Q: The target is nitrogen regulatory protein P-II 1 from Aeriscardovia aeriphila: MKIVTAVIKPECLDACKTALAQAGVRGMTLTSVSGFGQEVGHSEVYRGARYNSDLITRVRIDVVSADEDADTLVNVLVEAAKTGNDGDGFIWVAPLDRVVRINTGDENEAAL
The starting design is a 79-residue minibinder: SNYFEMRNLEDLERYVREAAKKHPKYISEKDAEDLIRYIVEGDEERALELVARIHKESGDYDLAMFLMALYQAYQMVNQ

Here is the predicted structure of the unmutated complex.
């Protein structure tokens, strides 16, 4: 099992959700995150805190995946989130030892 | 590409040290070793302080985002 995580521009979220759905993804976790901006003189990131209008908001998408599907999801997210400009974001893949669907107790691939 | 895999400490060390080699004006060898240590310890405050300085000096937003992405990714696999 793997987790595929993308940090993207908010305006790319709908495209990413559509592309993931078309690739067979049925669920994801979304988190608003604050990030570094291109603002002159002031770009700061603080744990859980927001500053005035100077902070740049990003969206974090987390998708749990079978090992064999992770590369496909990376490619899908790269194409959906790409603008060619600074701040398009990053995707990473990390291993997950165990996934459990709470309502059924199904584990790993069966939980998806 | 804007893609990386994070499996273990060796991956973290490689990515941080490669970033320092690519940006020697803004990331010293000491900065690289300090950042690795802060990420491994989960010292978010010191990691953010170091990355914020690198961003301020370089003006390179994508570099700063990458270094904080390494922080977040390592927390997923940290033992």
């Amino acid at each position: 099992m793997k987790i595929v995580t993308a940090v993207i521009k908010p305006e790319c979220l709908d495209a990413c959700k559509t592309a993931l759905a078309q690739a067979g993804v049925r669920g994801m976790t979304l988190t608003s995150v604050s990030g570094f901006g291109q603002e002159v003189g002031h770009s700061e990131v603080y744990r859980g805190a927001r500053y005035n209008s100077d902070l740049i908001t990003r969206v974090r998408i987390d998708v749990v995946s079978a090992d064999e599907d992770a590369d496909t999801l990376v490619n899908v997210l790269v194409e959906a989130a790409k603008t060619g400009n600074d701040g398009d974001g990053f995707i990473w893949v990390a291993p997950l030892d165990r996934v459990v669907r709470i309502n059924t107790g199904d584990e790993n691939e069966a939980a998806l | 590409s804007n893609y990386f895999e994070m499996r273990n400490l060796e991956d973290l060390e490689r990515y941080v040290r490669e970033a320092a080699k690519k940006h020697p004006k803004y990331i010293s060898e000491k900065d690289a070793e300090d950042l690795i240590r802060y990420i491994v310890e989960g010292d978010e405050e010191r990691a953010l302080e170091l990355v914020a300085r690198i961003h301020k000096e370089s003006g390179d937003y994508d570099l700063a985002m990458f270094l904080m992405a390494l922080y977040q990714a390592y927390q997923m696999v940290n033992q």
How does it sit?

A: The binder's first strand and flanking residues pair with target I91 and V93 through backbone hydrogen bonds. Its fourth helix lies across target F90 and W92, while binder H55, Y61 and A64 touch F36 in a target loop. All structures and effects on binding here are computed, not measured.

Q: In the binder, are E to W at position 5, F to V at 66, A to M at 73 and M to Y at 76 tolerated without loss of predicted affinity?

A: No, predicted affinity falls sharply, and the mutant has no reliable pose. Originally, binder F66 rests on target F90, A73 on W92, and M76 on T5, W92 and A94. Shrinking one side chain while enlarging the others may spoil that fit, outweighing any benefit from removing binder E5 near target D71.

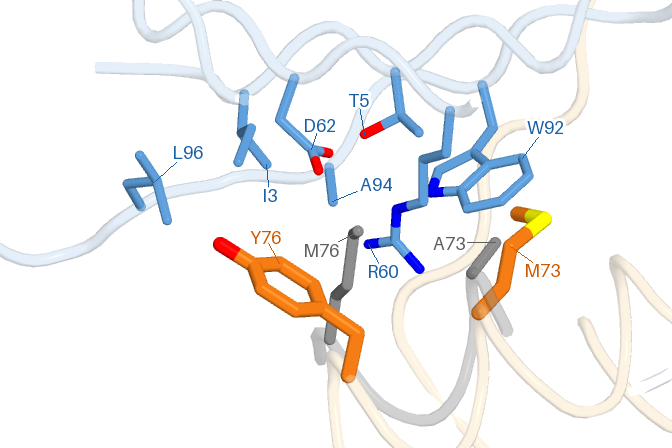
M76Y and A73M near target T5, W92 and A94, with old side chains gray, new ones orange and target residues blue. Here and below, any dashes link polar atoms that lie close in one sampled model; the discussion ignores those that don't recur across predictions.

Q: Comment on whether Y to R at position 61 with Q to A at 72 favours or disfavours modelled binding.

A: It is predicted to do neither, so the parent sequence, the best so far, stays. Binder 61 trades target F36, R58 and G87 for D86. Binder 72 loses its hydrogen bond to target R60 but still touches W92. Neither original side chain seems essential.

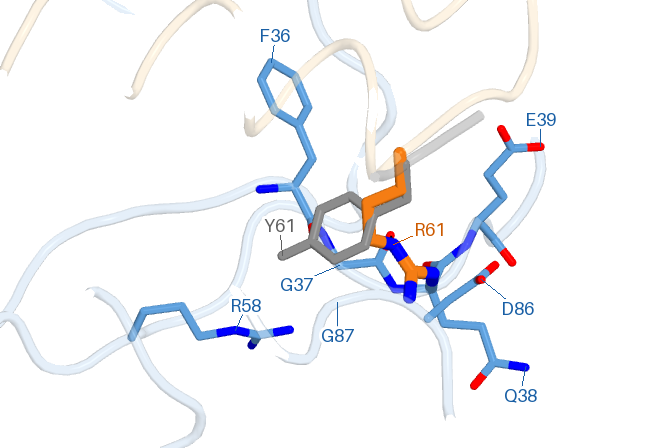
Y61R with target F36, R58, D86 and G87.

Q: Does V to A at position 51 with A to Q at 69 tend to improve or spoil predicted binding?

A: It is predicted to spoil it badly, leaving the placement uncertain. Binder A69 sits against target W92, where a longer, polar glutamine may not fit. Binder V51 has no steady target contact, but shrinking it could loosen the binder's own core.

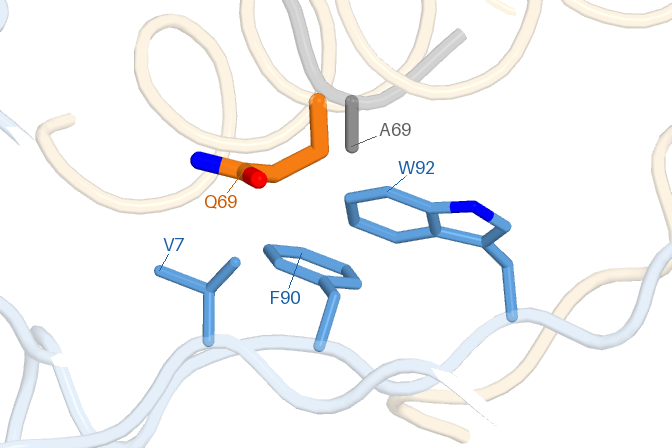
A69Q with target V7, F90 and W92.

Q: Is M to R at position 65 with Q to R at 72 neutral in the model?

A: No, it is predicted to be very detrimental, and no dependable pose emerges. Binder M65 lies on target G87 and F90, and Q72 hydrogen-bonds to target R60. The replacements plausibly bury one positive charge and put another beside that arginine.

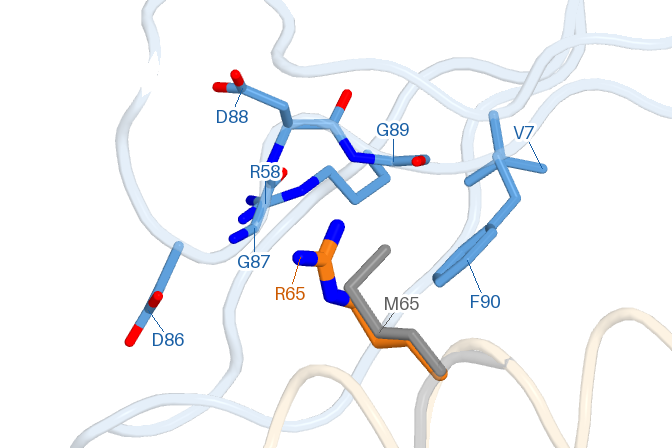
M65R laid onto the earlier design's pose, with target R58, G87 and F90.

Q: Is predicted affinity preserved with A to E at position 52 and H to L at 55?

A: Yes, it is predicted to be about unchanged, and the parent sequence stays. Binder 52 has no steady contact either way, and leucine at 55 leans on target F36 as histidine does, apparently an adequate substitute.

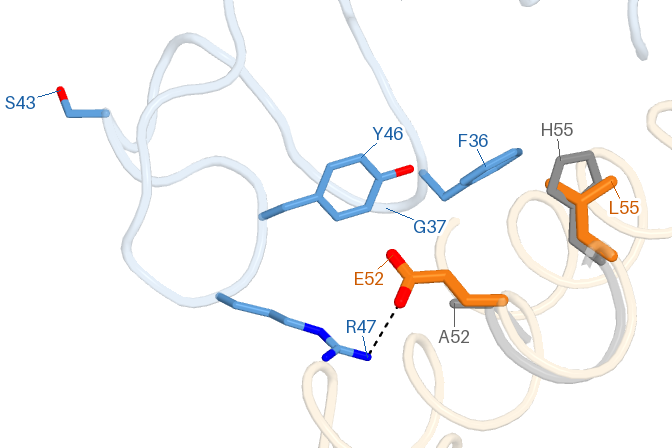
H55L and A52E near target F36 and G37.

Q: Comment on F to Q at position 4 with A to V at 52.

A: The pair strongly disfavours predicted binding, and the mutant cannot be placed reliably. Binder F4 pairs with the backbone of target I91 and V93 and rests its ring on W92. Glutamine could keep the backbone bonds but lacks the ring, making it a likelier cause than position 52, which has no steady contact in the parent sequence.

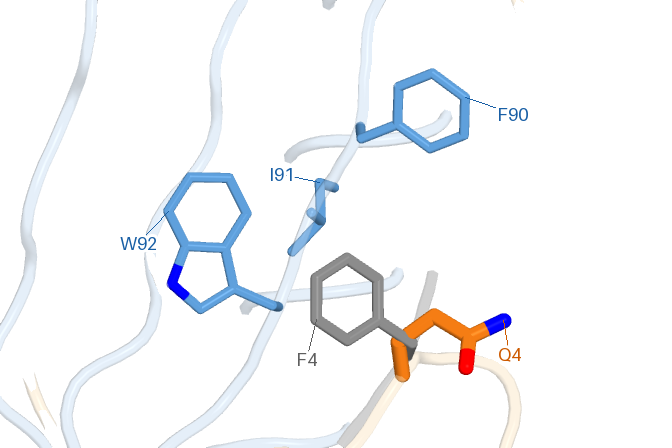
F4Q with target F90, I91 and W92.

Q: Does E to N at position 44 with A to E at 73 improve or spoil modelled binding?

A: It spoils modelled binding severely, with no trustworthy pose. Binder E44 makes no lasting target contact, whereas A73 lies against target W92. Pressing a larger, charged group onto that ring is probably costly.

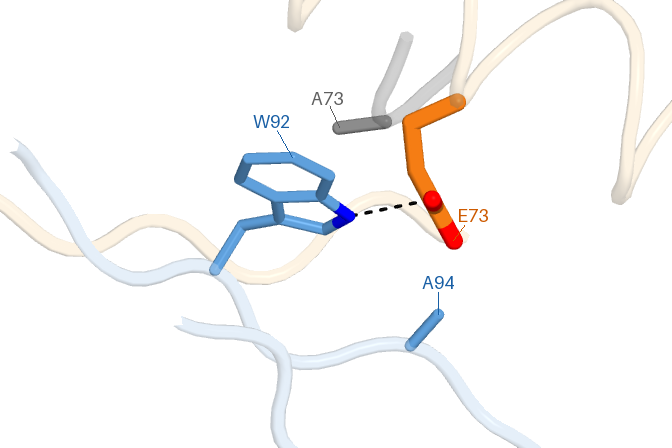
A73E with target W92 and A94.

Q: Is Q to D at position 72 with M to Q at 76 neutral for predicted binding?

A: Yes, it is roughly neutral in the model and is not kept. Binder 72 swaps its hydrogen bond to target R60 for a salt bridge with R47. Binder 76 exchanges nonpolar contact for hydrogen bonds to target T5, D62 and W92. Gains and losses may cancel.

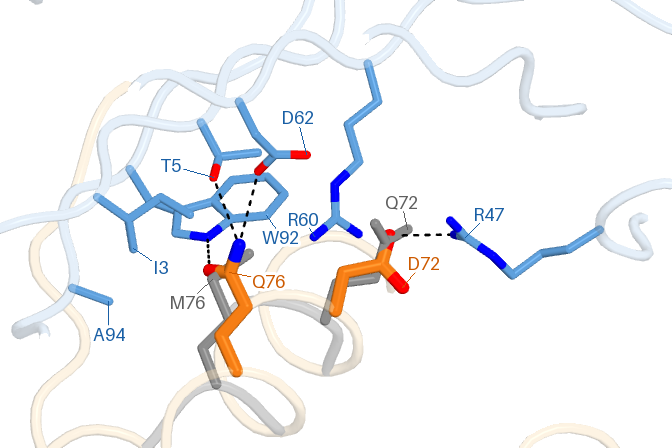
M76Q and Q72D with target T5, R47, R60, D62 and W92.

Q: Are A to G at position 64 and M to N at 65 tolerated without loss of predicted affinity?

A: Yes, predicted affinity even improves, and this mutant becomes the parent sequence. Binder 64 now only grazes target F36. Binder 65, previously on target G87 and F90, touches F36 and hydrogen-bonds to its backbone. A short amide suits an exposed loop backbone, and glycine may give it room, though their contributions cannot be separated.

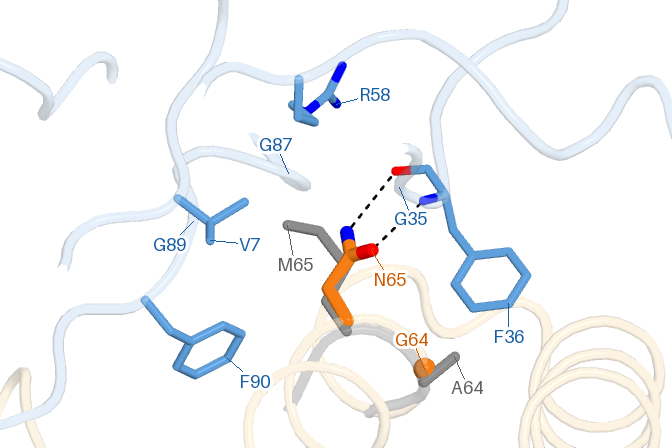
M65N and A64G with target F36, G87 and F90.

Q: Comment on Y to M at position 3 with M to Q at 76.

A: They favour predicted binding, and both join the parent sequence. Binder 3 keeps target V74 but gives up side-chain contact with I91 and V93. Binder Q76 again hydrogen-bonds to target T5, D62 and W92, as an amide that both donates and accepts can, and binder H55 gains a hydrogen bond to target D54. Since the earlier Q76 mutant is neutral in the model, the accompanying replacements may matter.

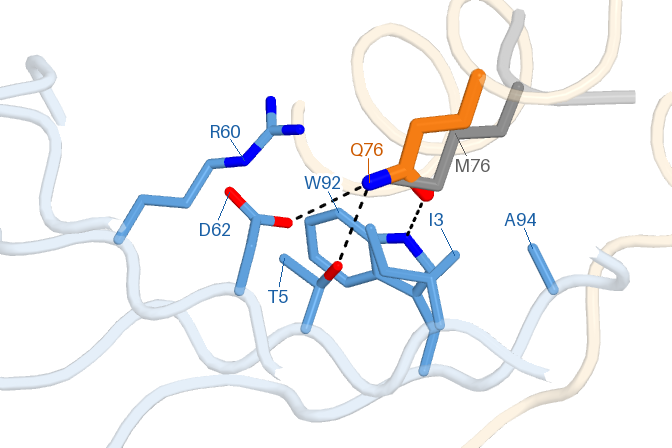
M76Q with target T5, D62 and W92.

Q: Does N to F at position 2 with N to F at 65 tend to improve or spoil predicted binding?

A: It is predicted to spoil it greatly. Binder N2 loses its hydrogen bond to the backbone of target G89, and N65 its bond to that of F36. The ring at 65 spreads over target V7, R58, G87, G89 and F90, but the wider contact apparently cannot repay those losses.

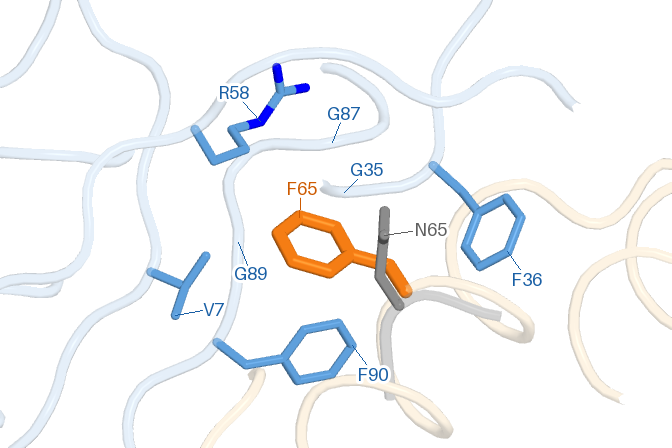
N65F with target V7, F36, G87 and F90.

Q: Is M to W at position 68 with Q to E at 72 neutral in the model?

A: No, it is detrimental to predicted binding. Binder W68 only brushes target S34 and F36, adding bulk with little contact. Binder E72 turns the hydrogen bond to target R60 into a salt bridge, while binder V77 loses target P95. Burying a charge beside target W92 may cost more than the bridge returns.

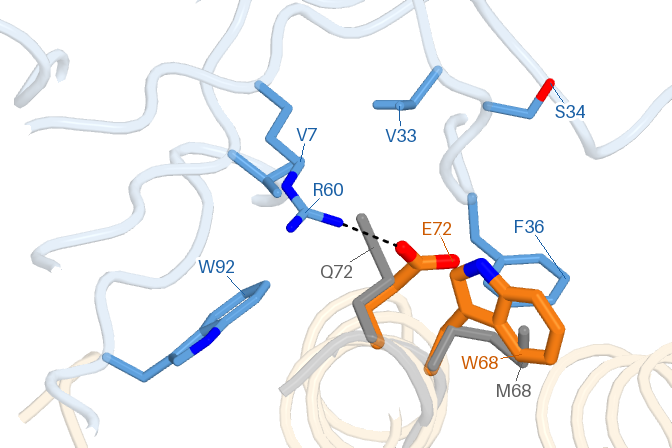
Q72E and M68W with target S34, F36, R60 and W92.

Q: Does predicted affinity survive Y to H at position 61 with A to V at 73?

A: No, much of the predicted affinity is lost. Binder 61 trades target Q38 for D86, and binder D60 comes near that same acidic residue. Binder V73 still touches target W92, but Q76 loses its bonds to target T5 and D62, and H55 its bond to target D54. The branched valine may nudge the helix out of place.

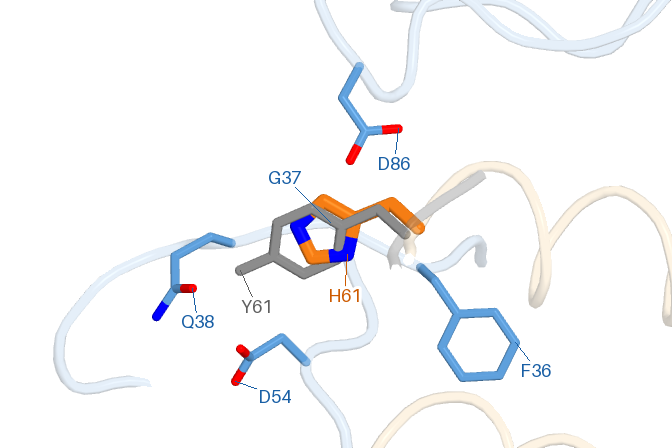
Y61H with target F36, G37, Q38 and D86.

Q: Comment on F to Q at position 4 with N to S at 65.

A: They heavily disfavour predicted binding, and the pose becomes uncertain. Binder 4 again loses the ring that meets target W92, and serine may be too short to reach the target F36 backbone as asparagine does. Either could be responsible.

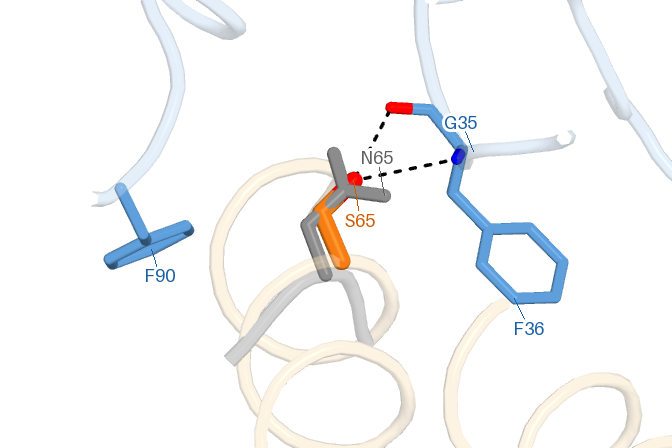
N65S with target G35, F36 and F90.

Q: Does M to R at position 6 with E to S at 45 improve or spoil modelled binding?

A: It spoils modelled binding badly, giving no reliable placement. Binder M6 bonds to target V93 through its backbone, which arginine could also do, and E45 has no steady contact. The contacts do not explain this result.

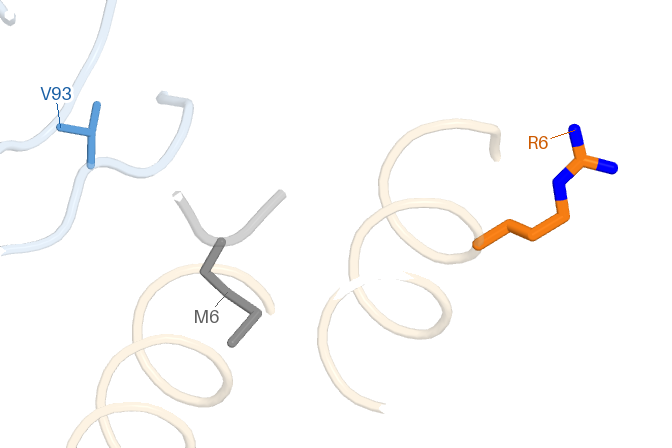
M6R laid onto the earlier design's pose, with target V93.

Q: Is D to Y at position 62 with Q to L at 76 neutral for predicted binding?

A: No, it is predicted to be detrimental. Binder 62 sheds an acidic charge near target D86 and touches F90, but loses its hydrogen bond to the G87 backbone. Binder L76 touches target I3 and A94 instead of bonding to T5, D62 and W92, and binder Q72 lets go of target R60. The new packing seems a poor exchange.

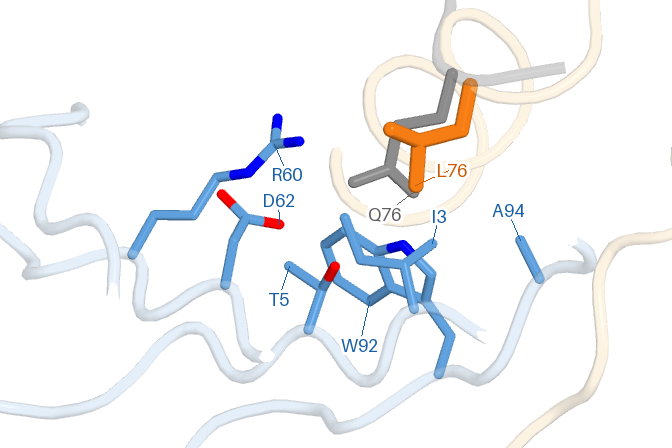
Q76L with target I3, T5, D62, W92 and A94.

Q: Are N to Y at position 2 and K to V at 56 tolerated without loss of predicted affinity?

A: No, predicted affinity drops. Binder Y2 gains target V78 and keeps F90 and the I91 pairing, but loses the hydrogen bond to G89, as phenylalanine does. Binder V56 scarcely reaches target V40. The missing bond is a plausible cause.

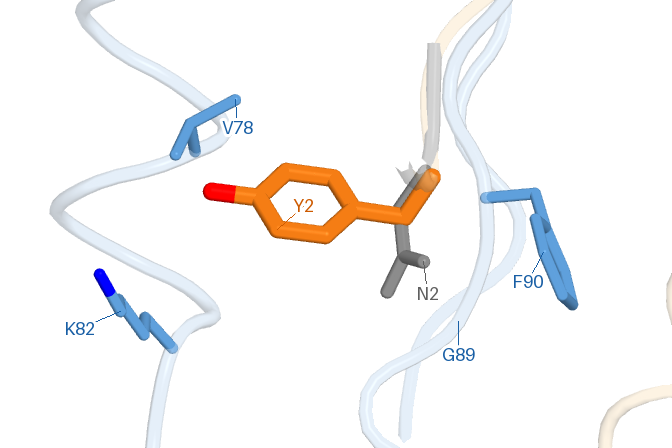
N2Y with target V78, G89 and F90.

Q: Comment on E to K at position 33, A to V at 52, Y to A at 61 and Q to M at 72.

A: Together they favour predicted binding, and all are kept. Binder 33 has no steady contact either way. Binder V52 adds target L55 to F36, while A61 keeps F36 and G37 but releases Q38. Binder M72 gives up the bond to target R60 and lies on V7 and W92, nonpolar surfaces that suit methionine. No single replacement can take the credit.

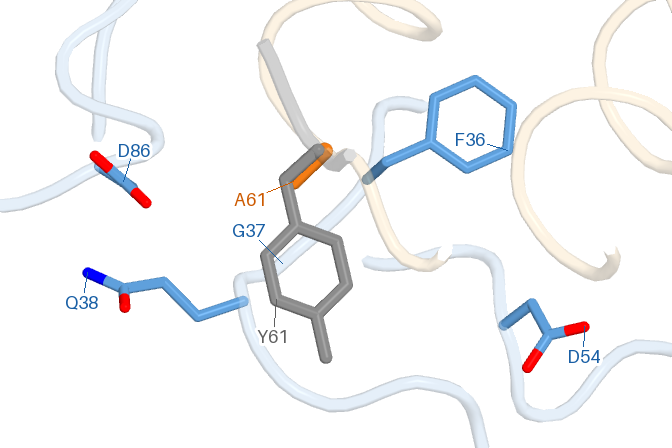
Y61A with target F36, G37 and Q38.

Q: Which design is best overall?

A: That last mutant, with a confidently modelled interface and far better predicted binding than the start: SNMFEMRNLEDLERYVREAAKKHPKYISEKDAKDLIRYIVEGDEERALELVVRIHKESGDADLGNFLMALYMAYQQVNQ

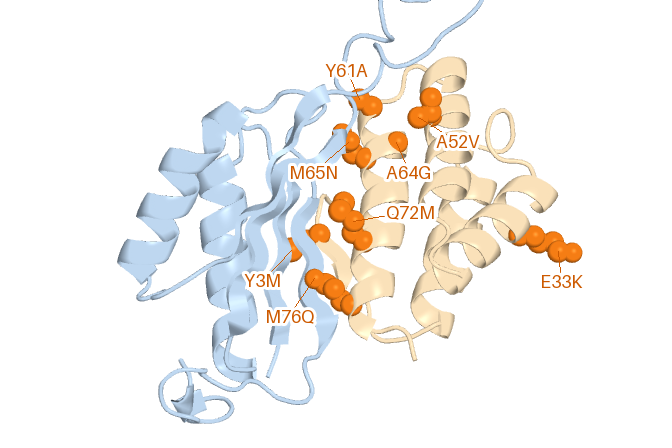
The whole final complex, target pale blue and binder pale orange, with side chains that differ from the start as orange spheres.

Q: What does this target want from a binder?

A: The predictions favour backbone pairing from binder positions 2, 4 and 6 to target I91 and V93, with nonpolar cover over target F90 and W92: aromatic rings at binder 4 and 66, small alanines at 69 and 73, and methionine at 72. Around target F36 and L55, the best design uses valines at binder 51 and 52, with small residues at 61 and 64.

They also favour well-placed hydrogen bonds: binder N2, D62 and N65 to the backbone of target G89, G87 and F36 respectively, and binder Q76 to target T5, D62 and W92.

The predictions argue against rings in place of those asparagines, larger side chains at binder 69 or 73, glutamine at 4, and arginine at 65 or 72. Every mutant combines replacements, so each preference remains an inference.